Researcher: The target is an SRPBCC family protein from Mycobacteriales, possibly just one domain of it, and the binder is a 65-residue minibinder. I'd like to understand what makes a design better here.
Target sequence: MGRRSSRPLVPVQSGRREDPATVWRALTEPDIVEQWLVRSVGLRPAEGTTFILEIPSDPPGEVSCEVINAVPAERFTHSYTDLRAPRPARWIVDWRLVPEGKGTRVVMTMSGFDAGDRKQMFARNAVERGYRNTLIPKLADAALALDV
Starting binder sequence: MTDAEFLAEMSRKHPSDWTPEELIRLQRIIDSDPLLWASFANLNLSPEDLEELERRLEEALERLR

Predicted complex (target, then binder):
Amino acid sequence: MGRRSSRPLVPVQSGRREDPATVWRALTEPDIVEQWLVRSVGLRPAEGTTFILEIPSDPPGEVSCEVINAVPAERFTHSYTDLRAPRPARWIVDWRLVPEGKGTRVVMTMSGFDAGDRKQMFARNAVERGYRNTLIPKLADAALALDV
Amino acid sequence: MTDAEFLAEMSRKHPSDWTPEELIRLQRIIDSDPLLWASFANLNLSPEDLEELERRLEEALERLR
């Protein structure tokens, strides 16, 4: 049954040939993250630290993220708070990397969406489609380029 | 014109005045840059606008088939 978040985002999974350490770099290194997602400030995979995702909107947007869990090559969990929202919600992005043969199964979930807020539910649906159809494939391309 | 500049121009028009061509580009932004889209929608669109937009996007995509 529902709670503040009605449901986590449907997990988006992708099998990768790259090993978990290579995928971890693509998730956590700012220059690589910029290739598939956005520019960041202060991103490092250390629990309790904060980083900013820069949304290239007009005017520019900022998303504040707190690193909740950072287990190298296994799990990266961070909060996601859009500072421009009139009533900012705190969403949670959870990345899990599961070894699969010589490669990696990448699982992403995003949660914390308020089911009573139509805008948040719209954002949830857009995030699911965008990650599944575009961002996860771009992450895969970025990781593959590292495994040259 | 960048996607951010395009969205800024869209924000200066009432959503009912957006053209089918603008809706097609908007759908590409929704698909390719969900964080940019979420920011724009949160700041510029009411829940009622979002419902109407979903209908109009579906219509525009049907024309492309």
């Amino acid at each position: 049954m529902g709670r503040r978040s009605s449901r986590p985002l449907v997990p988006v999974q992708s099998g990768r040939r790259e090993d978990p350490a290579t995928v971890w770099r693509a998730l956590t290194e700012p220059d690589i993250v910029e290739q598939w997602l956005v520019r960041s400030v202060g991103l490092r995979p250390a629990e309790g630290t904060t980083f900013i995702l820069e949304i290239p909107s007009d005017p520019p947007g900022e998303v504040s993220c707190e690193v909740i869990n950072a287990v190298p090559a296994e799990r990266f969990t961070h909060s996601y708070t859009d500072l421009r929202a009139p009533r900012p919600a705190r969403w949670i992005v959870d990345w899990r990397l599961v070894p699969e043969g010589k490669g990696t199964r990448v699982v992403m979930t995003m949660s914390g969406f308020d089911a009573g807020d139509r805008k948040q539910m719209f954002a949830r649906n857009a995030v699911e489609r965008g990650y599944r159809n575009t961002l996860i494939p771009k992450l895969a391309d970025a990781a593959l380029a590292l495994d040259v | 014109m960048t996607d951010a500049e395009f969205l800024a121009e869209m924000s200066r028009k009432h959503p009912s005045d957006w053209t089918p061509e603008e809706l097609i580009r908007l759908q590409r932004i929704i698909d390719s840059d969900p964080l940019l889209w979420a920011s724009f929608a949160n700041l510029n669109l009411s829940p009622e606008d979002l419902e109407e937009l979903e209908r109009r996007l579906e219509e525009a995509l049907e024309r492309l088939r």
How does this starting design sit on the target?

Modeller: Its third and fourth helices carry most of the contact. In helix 3, Leu35 reaches a patch formed by target Leu37, Ile55 and Tyr80, while Pro34 rests on Gly130 and Leu135. Trp37 covers target Phe122, and from helix 4 Leu50 and Glu54 meet the same ring. Glu54 also pairs its charge with target Arg118. At the edges, Ala4 and Ala8 of helix 1 touch the target loop at Ser57 and Asp58, and the backbone of Asp31, in helix 2, hydrogen-bonds to Thr134. All of this, structures and binding effects alike, is computed; none of it has been measured. The starting design is the first parent, and a variant replaces it only if it is predicted to be better.

Researcher: Take Ala4→Gly with Pro34→Lys. One trims a helix 1 contact; the other puts a charge where proline meets Gly130 and Leu135.

Modeller: That variant is less likely to bind, by the model, so the parent stays. Ala4 was touching Ser57 and Pro34 was covering Gly130 and Leu135, but the model finds no dependable placement for the new version. A charged lysine probably suits apolar Leu135 poorly, though the two substitutions aren't separated.

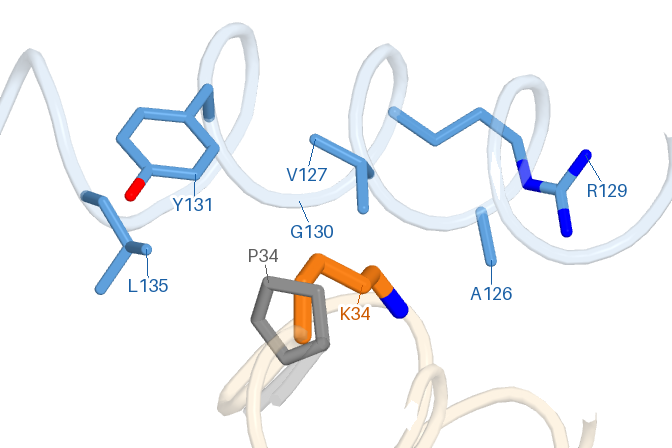
Pro34→Lys near target Gly130 and Leu135, with the old side chain gray, the new one orange and the target's residues blue. Here and below, any dashes link polar atoms that lie close in one sampled model; the description keeps to bonds found in a majority of the models.

Researcher: What about Leu43→Arg alone? Leu43 sits in helix 3 against target Arg84, so this brings two positive charges together.

Modeller: By the model, it is about as likely to bind as the parent, which is kept. Arg43 still lies against Arg84, and its side chain gains hydrogen bonds to Ser57 and to the backbone of Pro59. Those polar contacts may offset the nearby like charge.

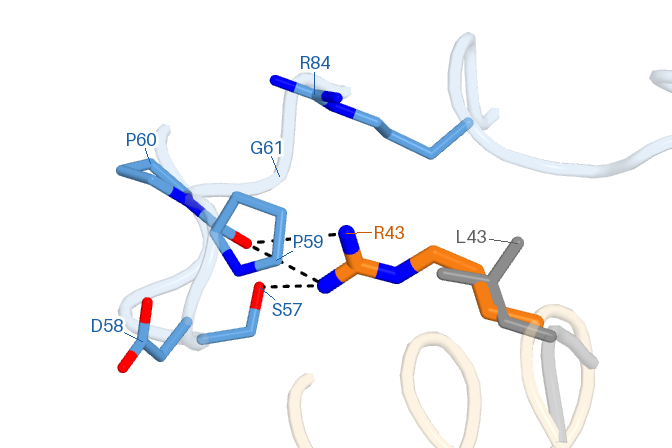
Leu43→Arg beside target Ser57, Pro59 and Arg84.

Researcher: Next, tyrosine at two leucines: Leu35→Tyr in helix 3 and Leu45→Tyr in the loop that follows.

Modeller: The model rates this variant less likely to bind, and the parent is unchanged. Leu35 filled the patch of Leu37, Ile55 and Tyr80, while the backbone of Leu45 hydrogen-bonded to Lys119. Neither contact can be relied on in the new prediction. Tyrosine is bulkier than leucine and may fit that patch badly, but either substitution could be responsible.

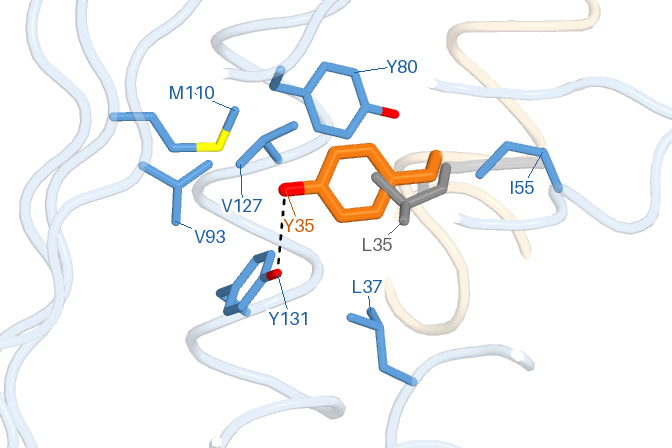
Leu35→Tyr at the patch formed by target Leu37, Ile55 and Tyr80.

Researcher: Now three together: Trp37→Phe, Ala41→Ser and Leu50→Val. Positions 37 and 50 both face target Phe122, and 41 lies near Lys119.

Modeller: This one is more likely to bind, by the model, and becomes the parent. The contacts hardly change: Phe37 still covers Phe122, Val50 still meets Lys119 and Phe122, and Ser41 grazes Lys119 as alanine did. So they don't explain the gain, nor do they show which substitution matters. What they do show is that smaller apolar side chains can keep hold of Phe122.

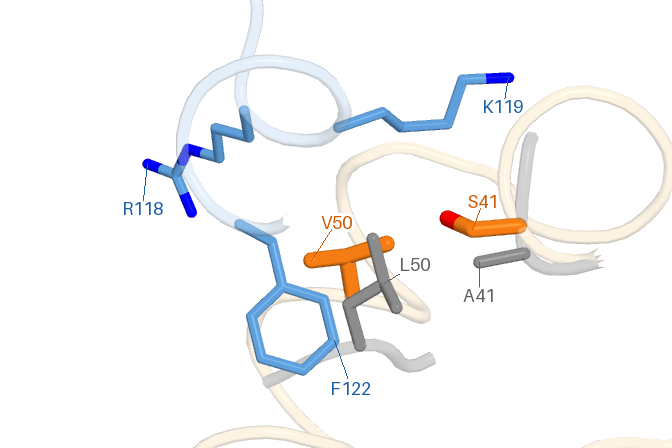
Leu50→Val and Ala41→Ser near target Arg118, Lys119 and Phe122.

Researcher: Then Leu36→His, Ser39→Glu and Glu51→Ile. In this parent, Leu36 touches Ser57, Ser39 hydrogen-bonds to Arg84, and Glu51 forms a salt bridge with Arg118.

Modeller: Much less likely to bind, according to the model, so the parent remains. None of those three contacts survives in a pose worth trusting. Isoleucine can't pair with Arg118's positive charge, which may be part of the loss, but the three changes can't be told apart.

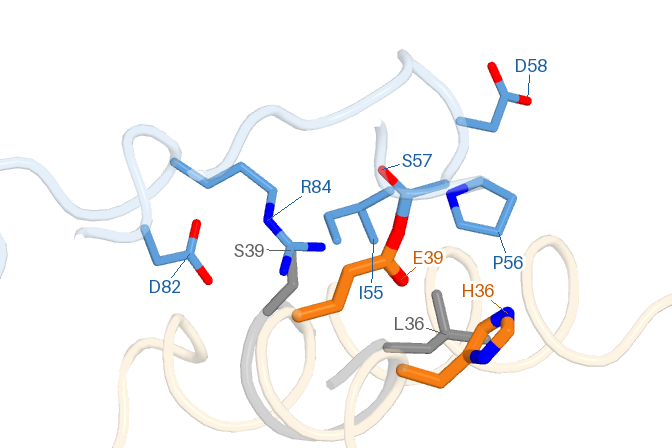
Ser39→Glu and Leu36→His near target Ser57 and Arg84.

Researcher: Suppose the changes gather around Phe122: Phe37→Met in helix 3, with Leu53→His and Glu54→Asp in helix 4.

Modeller: The predicted chance of binding falls sharply, and the parent is kept. All three original side chains lay against Phe122, and the model cannot place their replacements with confidence. Histidine is more polar than leucine, so it may be a poorer partner for that ring, but this variant doesn't isolate it.

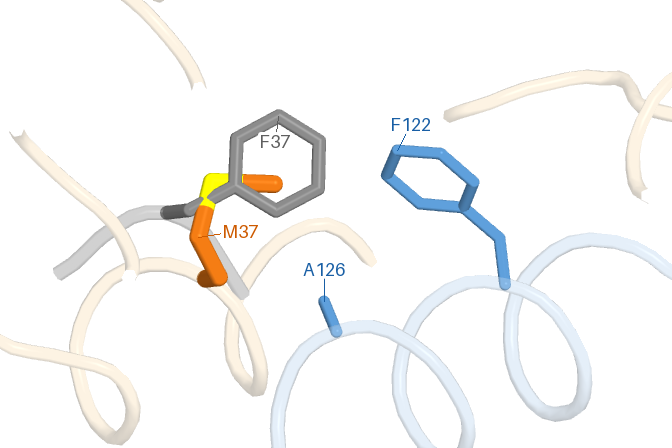
Phe37→Met near target Phe122 and Ala126.

Researcher: Ser32→Thr is a smaller step. Ser32 is in helix 2, against target Thr134.

Modeller: It is more likely to bind, by the model, and is carried forward. Oddly, the direct contact gets lighter, with Thr32 only brushing Thr134 and Leu135. The gains are in its neighbours: Gln27 hydrogen-bonds to Arg129, Ile30 lies against Arg129, and Asp31 hydrogen-bonds to Asn133. A slight shift of helix 2 could account for this, but the contacts at position 32 alone don't.

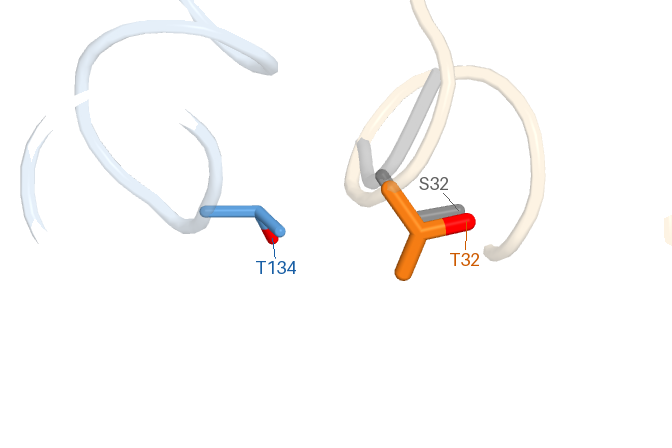
Ser32→Thr beside target Thr134.

Researcher: With Thr32 in the parent, what do Leu35→Gln, Val50→Ile and Glu54→Gln do together?

Modeller: They make binding much less likely in the model's estimate, and the parent stays. Leu35 was in the Leu37, Ile55 and Tyr80 patch, Val50 was on Arg118 and Phe122, and Glu54 was paired with Arg118. No reliable pose replaces them. Glutamine puts a polar group into a largely apolar patch, a plausible cost, though the other two changes may also contribute.

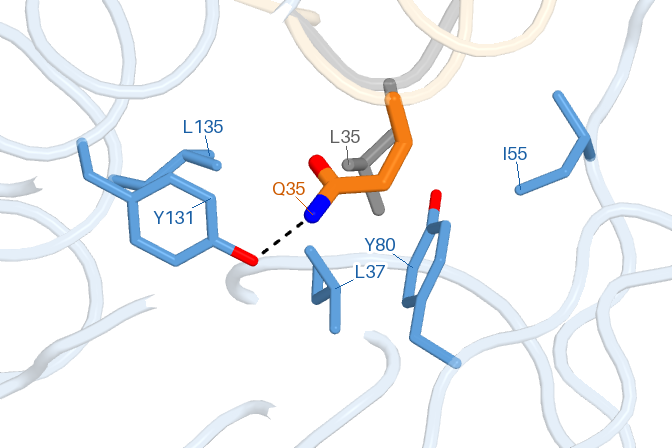
Leu35→Gln at target Leu37, Ile55 and Tyr80.

Researcher: And Ala8→Asp, Asp31→Ile and Ser41→Gly? Asp31 now has a salt bridge with Arg129, a hydrogen bond to Asn133 and its backbone bond to Thr134.

Modeller: The variant is far less likely to bind, by the model, so it isn't adopted. Its interface is not predicted with any confidence. Isoleucine has no charge to offer Arg129, and Asp8 would bring a negative charge up to target Asp58. Either could hurt, and the variant doesn't say which does.

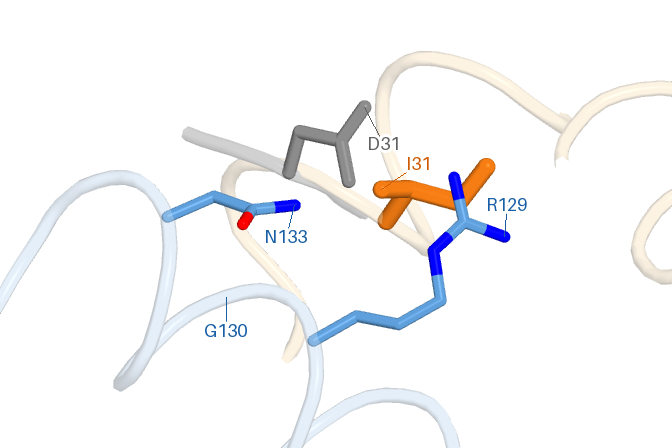
Asp31→Ile near target Arg129 and Asn133, with the variant laid onto the parent's pose.

Researcher: One residue earlier, Ile30→Glu, paired with Glu54→Asp. Ile30 rests on Ala126 and Arg129.

Modeller: Again binding is predicted to be much less likely, and the parent holds its place. The contacts of Ile30, and those of Glu54 with Arg118 and Phe122, give way to an uncertain placement. Glutamate gives up isoleucine's apolar surface next to Ala126, which may matter, but Asp54 is changed as well.

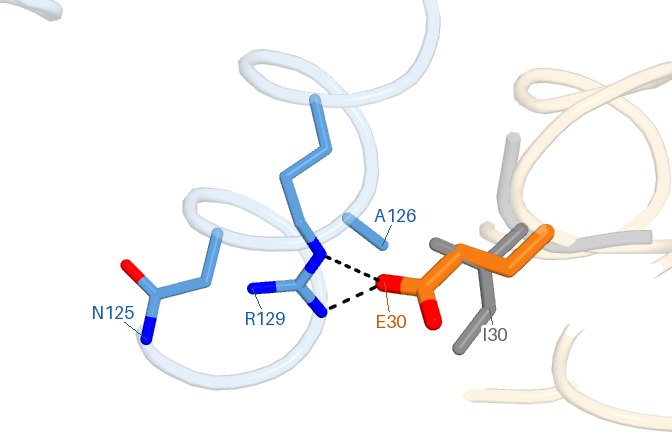
Ile30→Glu near target Ala126 and Arg129.

Researcher: Asp31→Ala on its own would test that aspartate directly.

Modeller: The variant is much less likely to bind, by the model, and the parent is kept. Here only one residue changes, so the loss belongs to it. Alanine can't form the salt bridge with Arg129 or the side-chain hydrogen bond to Asn133, and losing that charge pairing is the likeliest reason. In this parent, then, Asp31 appears important.

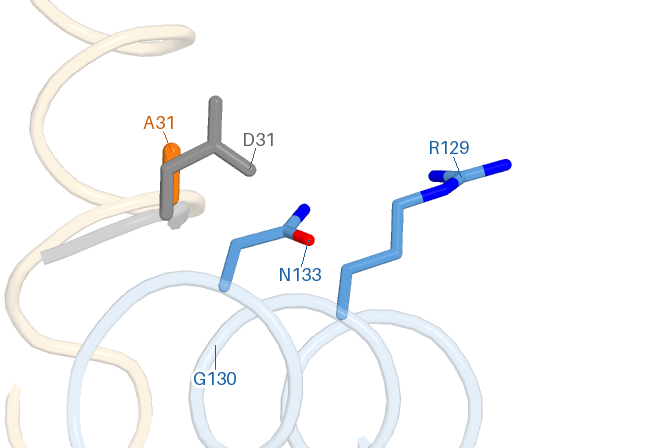
Asp31→Ala near target Arg129 and Asn133.

Researcher: Asn42→His, in helix 3? Asn42's listed contact is a backbone hydrogen bond to Lys119.

Modeller: The model sees binding as about equally likely, so the parent doesn't change. His42 keeps the same backbone bond and adds no clear side-chain contact. That fits the flat result, since neither side chain seems to be doing much there.

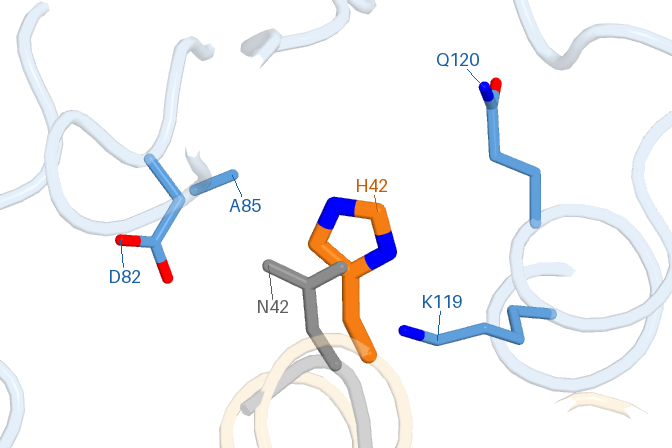
Asn42→His near target Lys119 and Gln120.

Researcher: Would threonine do at 31? The variant is Asp31→Thr with Val50→Leu.

Modeller: It is far less likely to bind, by the model, and is left behind. The contacts of Asp31 with Arg129, Asn133 and Thr134, and of Val50 with Arg118 and Phe122, are no longer predicted with confidence. Threonine is polar but uncharged, so it can't replace the salt bridge. That is a likely part of the loss, though the effect of Leu50 isn't isolated.

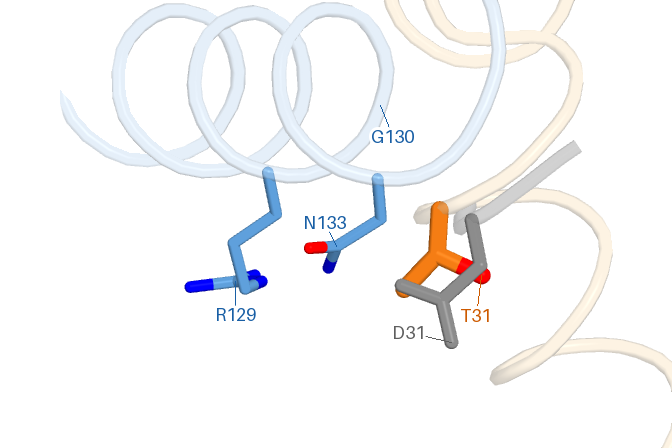
Asp31→Thr near target Arg129 and Asn133.

Researcher: Back to position 42, this time with Asn42→Met.

Modeller: This variant is much more likely to bind, by the model, and becomes the parent. The backbone bond to Lys119 remains, and the side chain now covers Trp91, Lys119, Gln120 and Ala123. Nearby, Leu43 also touches Ala85, and Val50 regains Lys119. As this is a single substitution, the gain is its own. Methionine's long, apolar side chain probably suits this surface better than asparagine's short, polar one.

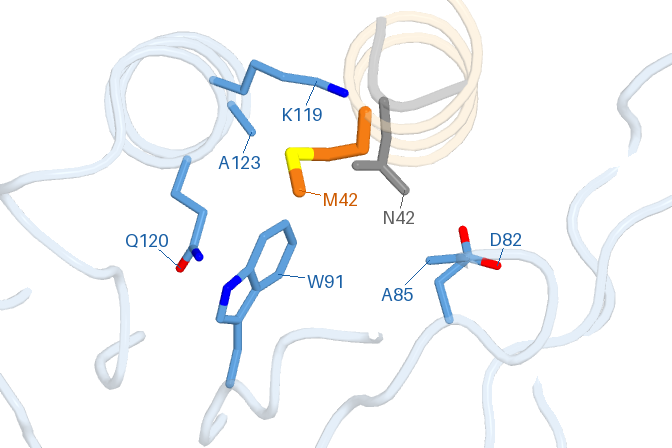
Asn42→Met against target Trp91, Lys119, Gln120 and Ala123.

Researcher: With Met42 in place, consider Asp31→Ile and Leu43→Arg together.

Modeller: By the model, the pair is about as likely to bind as the parent, which therefore stays. Ile31 keeps only the backbone bond to Thr134, and the Gln27 and Ile30 contacts with Arg129 disappear. Arg43 gains a hydrogen bond to the backbone of Pro59 and lies against Pro59 and Arg84. Those new contacts may offset the losses. Asp31 is therefore not indispensable in every setting.

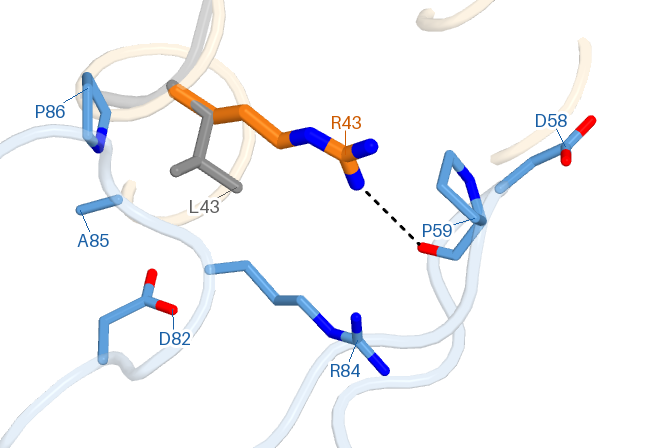
Leu43→Arg near target Pro59, Arg84 and Ala85.

Researcher: Now Ala8→Pro in helix 1 with Pro34→Ile at the start of helix 3.

Modeller: The variant is much less likely to bind, in the model's view, and the parent remains. Locally, nothing looks bad: Pro8 still grazes Asp58, and Ile34 touches Val127 as well as Gly130 and Leu135. The losses lie elsewhere, in Ile30 with Arg129, Asp31 with Asn133 and Met42 with Ala123. Proline often disturbs a helix, so Pro8 may contribute, but the contacts don't settle it.

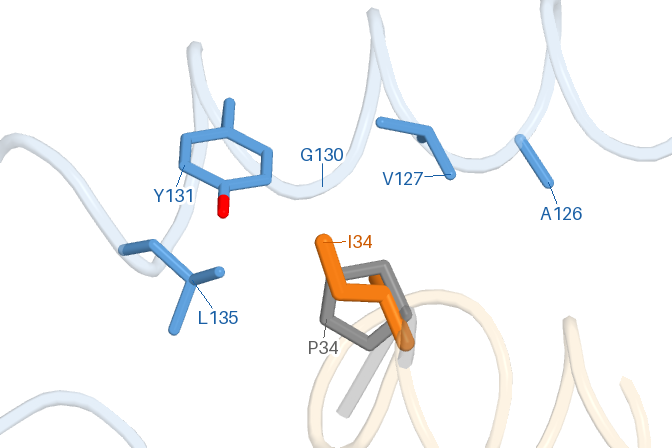
Pro34→Ile near target Val127, Gly130 and Leu135.

Researcher: Glu54→Gly by itself? It removes the side chain that pairs with Arg118 and lies on Phe122.

Modeller: Binding is about as likely as before, by the model, and the parent is retained. Gly54 only skims Phe122, but Glu48 now forms a salt bridge with Arg118. That substitute charge may explain why so little is lost.

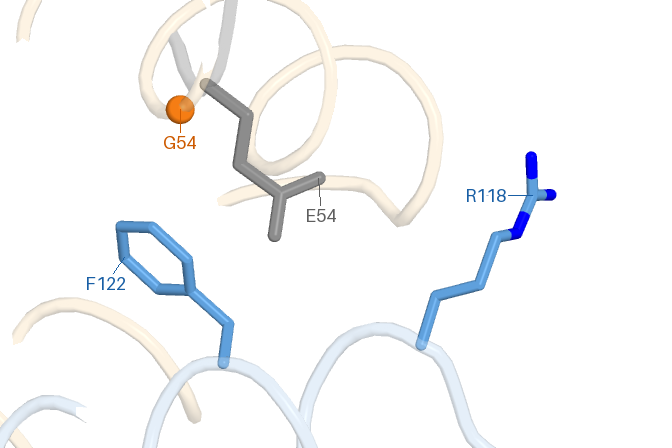
Glu54→Gly near target Arg118 and Phe122.

Researcher: What if Leu43→Arg comes with Trp18→Tyr? Residue 18 is in a loop with no steady target contact.

Modeller: The pair is more likely to bind, by the model, and is carried forward. Tyr18 makes no steady contact either. Arg43 trades leucine's contact with Ala85 for a hydrogen bond to Ser57, and still lies against Arg84. That bond may help, but Leu43→Arg alone made no clear difference in the first parent, so the credit stays shared.

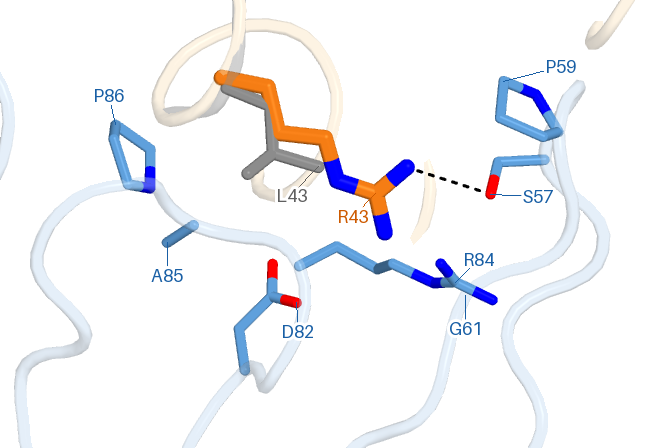
Leu43→Arg near target Ser57, Arg84 and Ala85.

Researcher: And Arg43→Pro with Leu45→Gln?

Modeller: Much less likely to bind, by the model, so the parent stands. Arg43's contacts with Ser57 and Arg84 vanish, as does the backbone bond from residue 45 to Lys119. Ser41 also loses Phe122, and Met42 loses Gln120 and Ala123. Proline within helix 3 may disrupt its shape, but Gln45 changes at the same time.

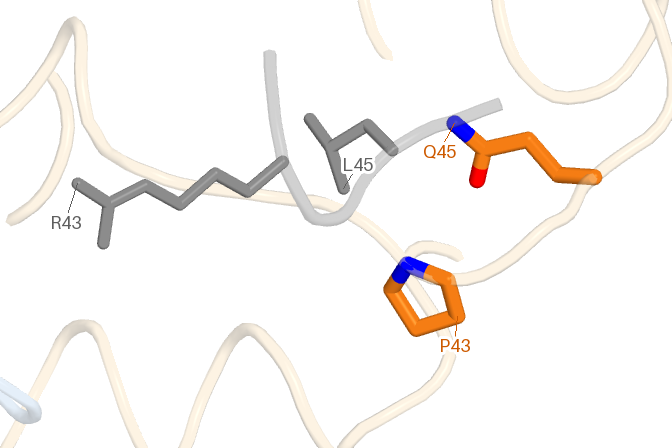
Arg43→Pro and Leu45→Gln, with the parent binder laid onto the variant's pose and no target residue close enough to be drawn.

Researcher: So which design is the overall best?

Modeller: The parent with Tyr18 and Arg43. It also carries Thr32, Phe37, Ser41, Met42 and Val50, and the model considers it much more likely to bind than the starting design.
Final binder sequence: MTDAEFLAEMSRKHPSDYTPEELIRLQRIIDTDPLLFASFSMRNLSPEDVEELERRLEEALERLR

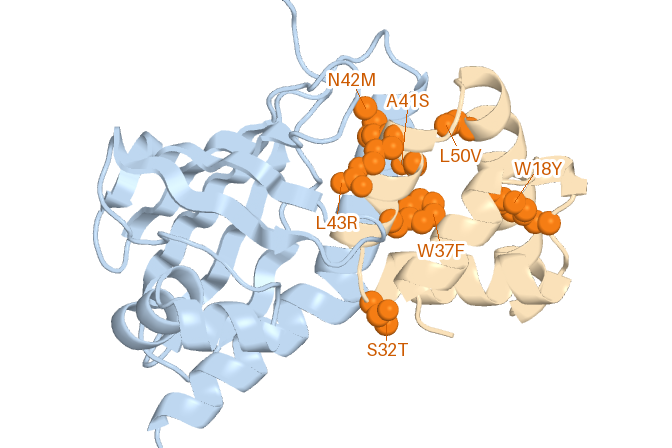
The whole final complex, with the target pale blue, the binder pale orange and the side chains that differ from the start shown as orange spheres.

Researcher: What does this target want from a binder, then?

Modeller: The predictions favor an apolar core with charged and polar contacts around it. Position 42 gives the clearest lesson: a long, apolar methionine over Trp91, Lys119, Gln120 and Ala123 is strongly preferred to asparagine, and histidine adds nothing. Around Phe122, the favored design uses Phe37, Val50, Leu53 and Leu57. Leu35 suits the patch of Leu37, Ile55 and Tyr80; variants with tyrosine or glutamine there do worse, though always alongside other changes.

Near Arg129, an acidic residue at 31 is the safer choice. Alanine alone is costly before Met42 arrives, yet isoleucine is tolerated later, alongside Arg43. Position 43 accepts leucine or arginine, so a positive charge near Arg84 isn't necessarily a problem when Ser57 or Pro59 is within reach. Near Arg118, negative charge seems useful, but Glu54 itself can be spared.

Researcher: And what should a designer avoid?

Modeller: The predictions advise against removing Asp31 without support elsewhere. More tentatively, they warn against lysine or isoleucine in place of Pro34, glutamate in place of Ile30, polar residues in the Leu35 patch, and proline inside helices 1 or 3. Each of those appears only in combination, so they are cautions, not rules. Whether any of these designs really binds is still unknown.